# Minibinder design against PurS

The target is the bacterial phosphoribosylformylglycinamidine synthase subunit PurS.

Target sequence: MPQVVVDVVLKPEISDPQGQAVLGALGRLGHTQVTGVRQGKHFVLDVEGSLSRADLEQIAETLLANPVIEDVELHLPTD

Starting binder sequence: SVNEAIKLIDDYFKRNDPEAHKYFLELVRMYRDADDAGDAFGIIIALRRIKQLVEYFVMDPDAKAEFIRLVDEAIAQQ

The predicted pose of the binder on its target:
Amino acid sequence: MPQVVVDVVLKPEISDPQGQAVLGALGRLGHTQVTGVRQGKHFVLDVEGSLSRADLEQIAETLLANPVIEDVELHLPTD
Amino acid sequence: SVNEAIKLIDDYFKRNDPEAHKYFLELVRMYRDADDAGDAFGIIIALRRIKQLVEYFVMDPDAKAEFIRLVDEAIAQQ
Repeated sequence: MPQVVVDVVLKPEISDPQGQAVLGALGRLGHTQVTGVRQGKHFVLDVEGSLSRADLEQIAETLLANPVIEDVELHLPTD
Repeated sequence: SVNEAIKLIDDYFKRNDPEAHKYFLELVRMYRDADDAGDAFGIIIALRRIKQLVEYFVMDPDAKAEFIRLVDEAIAQQ
């Protein structure tokens, strides 16, 4: 059964306050080599049959992502 | 209610995170456009996007929990 992976990440121009809180904690623990932290979402879709890339993009943009603040990355099965 | 959730979240972002407030206002506009059109699917999508914004940008844990509860109630009533 093929799996489709959808990664949803904040747009690069969007500030990530939770990532900034983690970065601050890392600094207090002495891990100053880490200069940025950004969170995202990872979805695994179990697909019977096939969906086109266009269908998957619509699913991701409509149901999995908030396009005001997020970008979508699709990872299709290579086979 | 949706209006109660919007009012409380609007007050929070206006006071505490003006950049996130701009994103919130865009999502409120999406909600209102869907509501005006009778688009039940669009209403739920806009409310879920508002919930995601609260999850990402509301740092006060008590406020976050309350806003999520209100939005979840609003979604459940659609």

Nothing here is measured: all structures and effects on binding are a model's predictions.

## Contacts along the target's loops

The first design combines M30L, R48M and R49V, and predicted binding is much weaker. In the starting binder, Met30 touches target Val68, while Arg48 and Arg49 hydrogen-bond to the target backbone at Leu63 and Glu61. The variant cannot be placed reliably. Nonpolar side chains cannot donate such bonds, a plausible cause, though no edit is isolated.

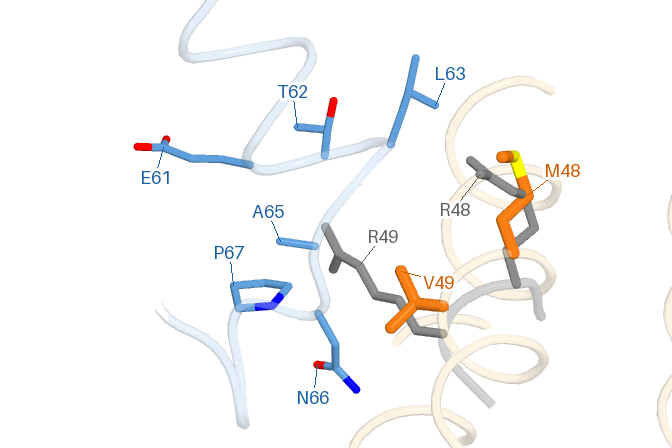
R49V and R48M near target Glu61, Leu63 and Asn66, with old side chains gray, new ones orange and target residues blue. Dashes in these pictures mark polar contacts in a single prediction; the text follows the consensus of the predictions, so the two can differ.

With F57W, predicted affinity is lower. Binder Phe57 sits among target Ile14, Pro17 and Ile69. The tryptophan version has no dependable placement, perhaps because the larger ring fits this patch poorly.

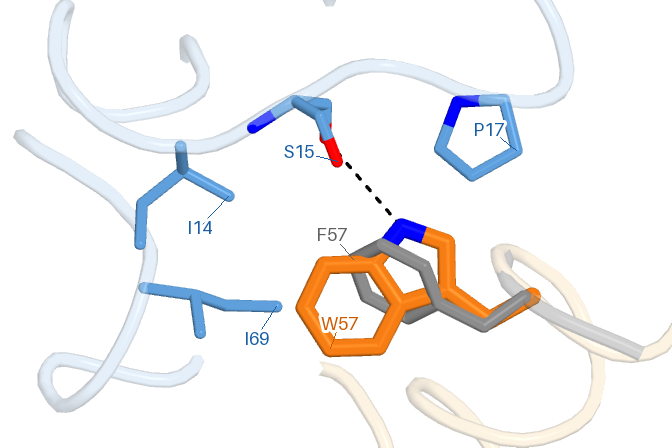
F57W beside target Ile14, Pro17 and Ile69.

E55Q is predicted to be harmless, with no gain either. Binder residue 55 hydrogen-bonds to target Gln18 through its backbone, which glutamine does too. Binder Tyr56 loses contact with target Gln39 at no evident cost, and the starting sequence remains the working design.

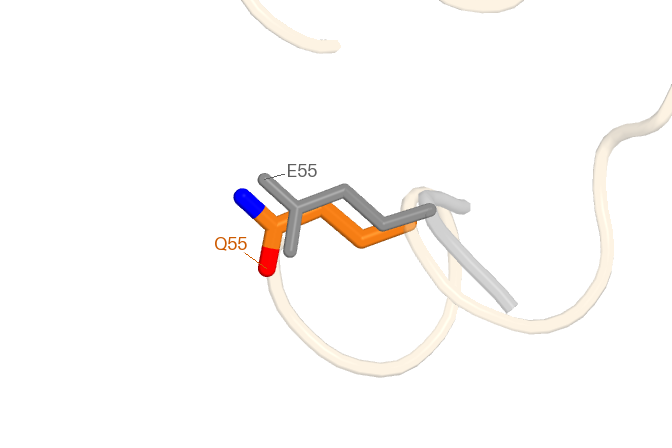
E55Q, with no target residue near enough to draw.

Y23E is disfavored by the calculation. Binder Tyr23, on helix 2, lies against target Ile14, Val68 and Ile69. A charge probably suits these nonpolar residues badly, and the model finds no convincing complex.

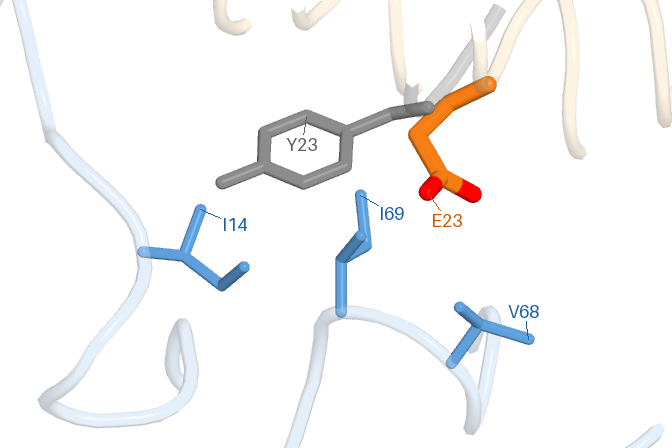
Y23E facing target Ile14, Val68 and Ile69.

## Helix 3 against target Leu10 and Thr62

With Y56M, predicted affinity is much higher, and this becomes the working design. Binder Tyr56 touches target Leu10, Gln39, Ile69 and Glu70 and hydrogen-bonds to Glu70; methionine keeps only Leu10. The binder also loses backbone hydrogen bonds to target Asn66 and Gln18. These losses do not explain the gain, though a flexible side chain may fit more easily than a rigid ring.

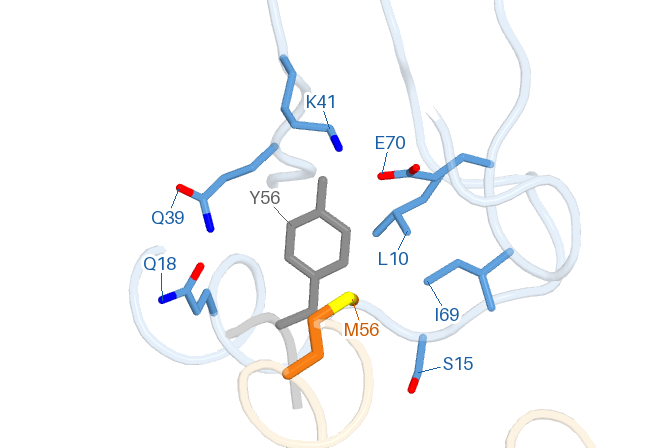
Y56M near target Leu10, Gln39, Ile69 and Glu70.

I45Y is expected to reduce affinity sharply. Binder Ile45 rests against Thr62 in a target helix. With tyrosine the binding mode becomes uncertain, suggesting too little room for a ring.

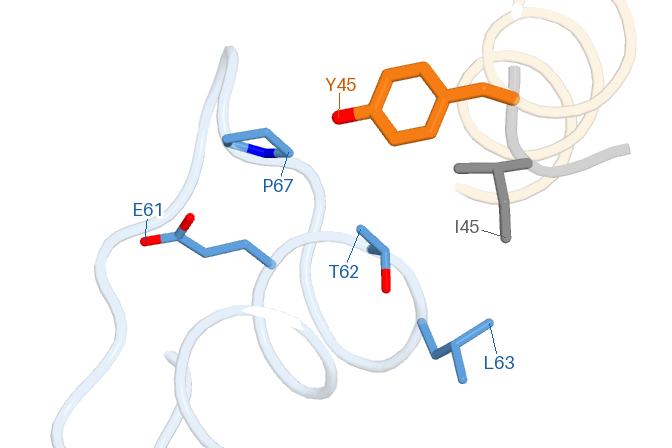
I45Y beside target Thr62 and Leu63.

## Helix 2 against target Ile14 and Val68

Together, E26K, L27M and M56Y are strongly disfavored by the calculation. Binder Tyr56 regains its old contacts, while binder Gln52 loses a hydrogen bond to target Asn66. Target Val68 stays against binder Met27 but only grazes Lys26 and loses Tyr23 and Met30. Undoing Y56M is a likely contributor, though the helix 2 edits may share the blame.

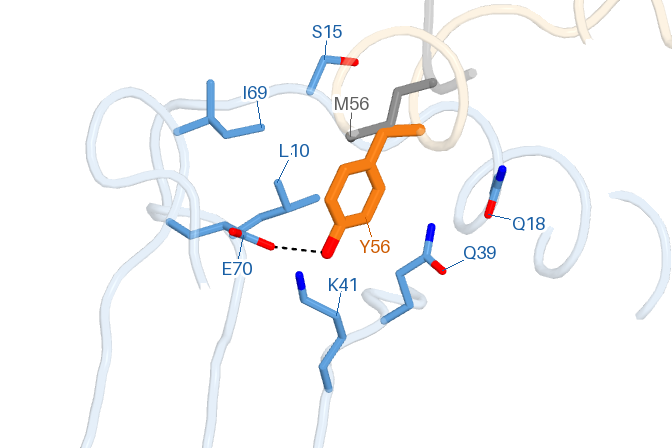
M56Y near target Leu10, Gln39, Ile69 and Glu70.

Y23H, E26D and L27I leave predicted affinity about level and are not kept. All three new side chains still meet target Val68, and binder His23 also covers target Ile14 and Ile69. Preserving these contacts may explain the tolerance.

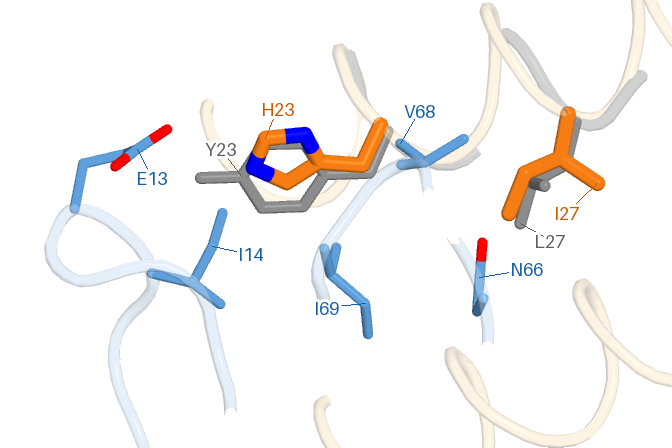
Y23H and L27I facing target Ile14, Val68 and Ile69.

Y23L with L27M is predicted to be helpful, and both enter the working design. Binder Leu23 keeps target Ile14 and Ile69 but gives up Val68, while binder Met27 reaches target Asn66 as well as Val68. Aliphatic side chains may suit this largely nonpolar surface, although neither edit can be credited alone.

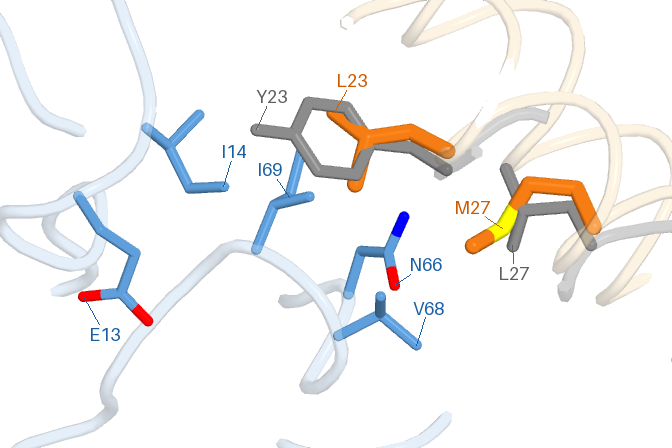
Y23L and L27M near target Ile14, Asn66, Val68 and Ile69.

## The rim and beyond

Predicted binding is essentially unchanged by N3E, E4R and A20V, and they are not adopted. None of these binder positions holds a lasting target contact before or after, which fits the result.

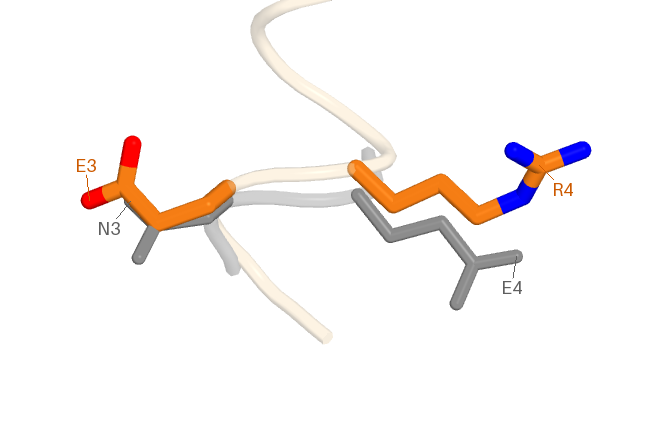
N3E and E4R, with no target residue near enough to draw.

The combination of A20V, M30Q and E55D is expected to enhance affinity, and all three join the working design. Binder positions 20 and 55 have no stable contact in either version, and Gln30 brushes target Val68 just as Met30 does. The contacts offer no explanation.

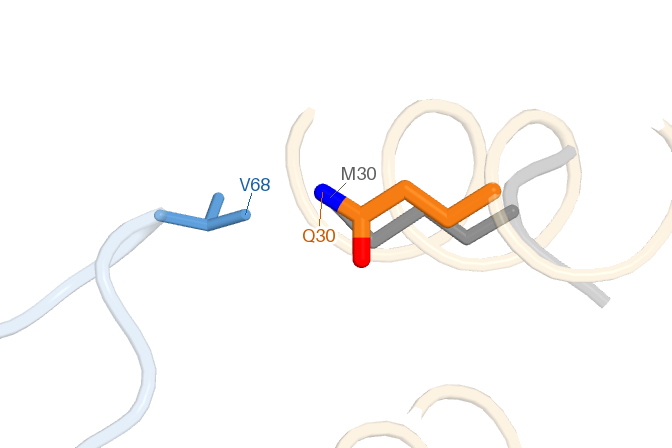
M30Q beside target Val68.

## The patches at target Leu63 and Ile14

A design with F41Y, I45Y and R48E has much lower predicted affinity. In the working design, binder Phe41 and Ile45 cover target Leu63 and Thr62, with binder Arg48 just skimming Leu63. No trustworthy complex emerges for the variant. I45Y, already strongly disfavored alone, may be enough to explain this.

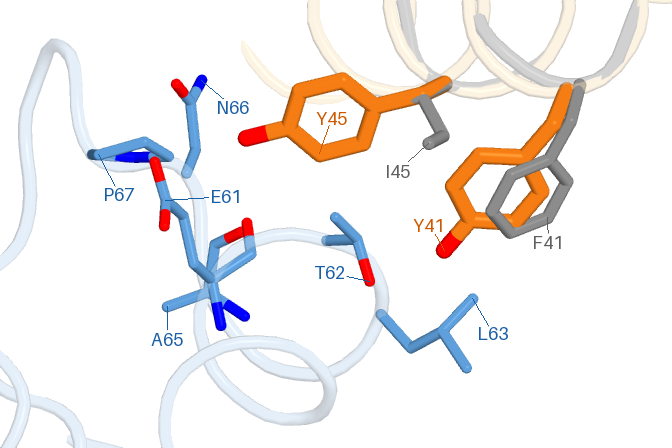
F41Y and I45Y laid onto the earlier design's pose, near target Thr62 and Leu63.

V20M with L23Y is neutral in the calculation, so the working design stands. Binder Tyr23 recovers target Val68, Phe57 recovers target Ile14, and Met20 grazes that same isoleucine, but binder Phe41 leaves target Leu63. The gains and the loss may cancel.

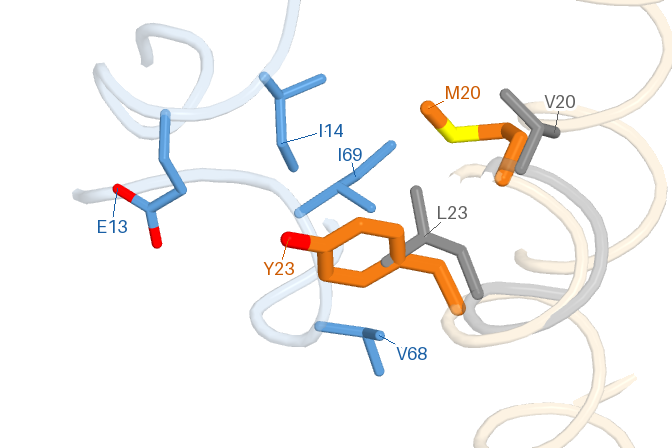
L23Y and V20M near target Ile14, Val68 and Ile69.

## Around target Asn66 and Pro17

Predicted binding is far weaker with R49T and F57S. Binder Arg49 lies along target Asn66 and Pro67 and hydrogen-bonds to the Glu61 backbone, while binder Phe57 now covers target Ser15 and Pro17. The short polar replacements probably cannot span these sites, and the model cannot settle on a complex.

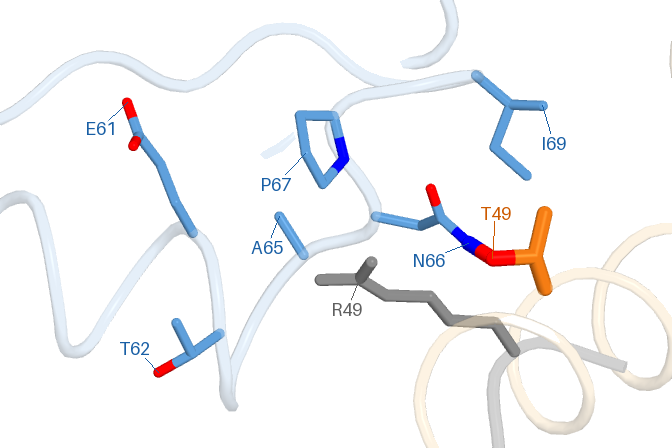
R49T near target Glu61, Asn66 and Pro67.

L23G, I45S and F57S are jointly predicted to be very harmful. They strip nonpolar bulk from three sites on the target: Ile14 and Ile69, Thr62, and Ser15 and Pro17. That loss may be why the binder has no reliable placement, but each edit's share is unknown.

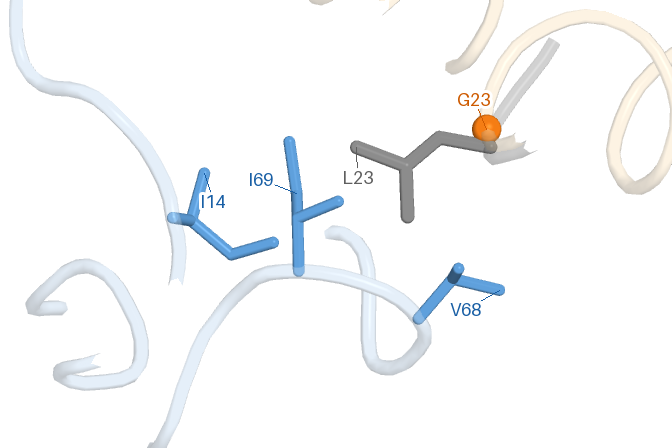
L23G facing target Ile14, Val68 and Ile69.

The calculation disfavors the combination of N3D, R49Q and F57Y. Binder Gln49 keeps target Asn66 but loses Pro67 and the bond to Glu61. Binder Tyr57 stays against target Pro17 and adds a hydrogen bond to the Ser15 backbone, while binder residue 3 remains uninvolved. The new bond may fail to offset the lost arginine.

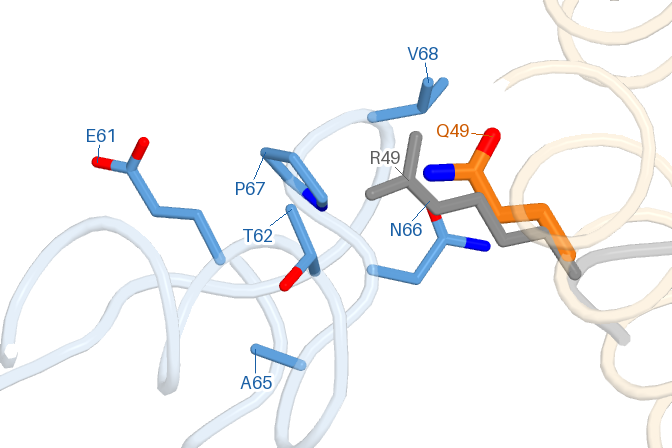
R49Q near target Glu61, Asn66 and Pro67.

R48K, R49I and Q52F together are expected to reduce affinity greatly. Binder Arg48 only skims target Leu63, but binder Arg49 hydrogen-bonds to target Glu61, and binder Gln52 to target Asn66 and Glu70. Isoleucine and phenylalanine side chains cannot replace those bonds, a likely reason the modelled complex becomes uncertain.

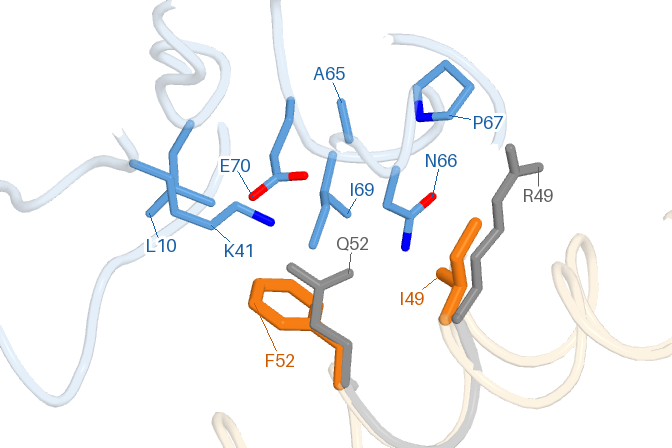
R49I and Q52F laid onto the earlier design's pose, near target Asn66, Pro67 and Glu70.

With E26P, Q30K and R49K, predicted affinity is lower. Binder Lys49 keeps the bond to target Glu61 and the Asn66 contact but misses Pro67. Binder Pro26 still meets target Val68, Lys30 drifts from it, and binder Phe41 loses target Leu63. Either proline straining helix 2 or the reduced coverage could contribute.

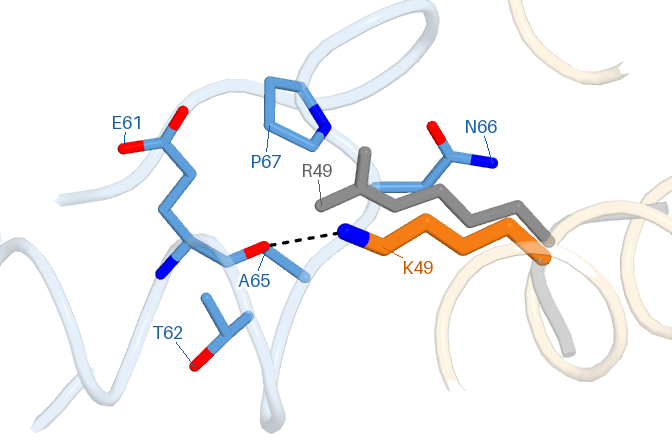
R49K near target Glu61, Asn66 and Pro67.

## The whole interface

The best design carries A20V, Y23L, L27M, M30Q, E55D and Y56M. Its interface is modelled with confidence, and its predicted binding is much stronger than at the start.

Final binder sequence: SVNEAIKLIDDYFKRNDPEVHKLFLEMVRQYRDADDAGDAFGIIIALRRIKQLVDMFVMDPDAKAEFIRLVDEAIAQQ

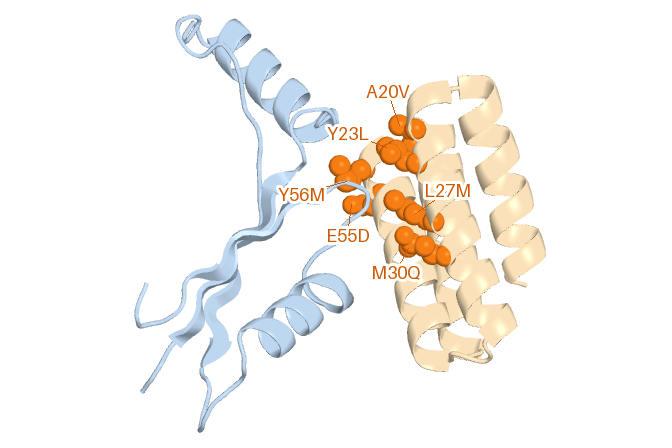
The final complex, with the target pale blue, the binder pale orange and side chains that differ from the start as orange spheres.

The predictions favor a largely nonpolar binding face with polar anchors at binder positions 49 and 52. Arg49 reaches the target's Glu61 backbone across Asn66 and Pro67, and Gln52 bonds to target Asn66 and Glu70. Every design replacing either is disfavored, although all carry other edits too.

The clearest single preferences are for methionine over tyrosine at binder 56, against target Leu10, and isoleucine over tyrosine at binder 45, against target Thr62. Phenylalanine is favored over tryptophan at binder 57, which shares target Pro17 with binder Met59, while binder Phe41 covers target Leu63. On helix 2, binder Leu23 and Met27 are favored as a pair against target Ile14, Val68 and Ile69, with binder Glu26 alongside; tyrosine or histidine at 23 is tolerated in some combinations.

The calculations argue against glutamate at binder 23, bulkier rings at 45, 56 or 57, and shrinking several interface side chains at once. They also caution against choosing by contacts alone, since the largest predicted gain comes from an edit that gives several up.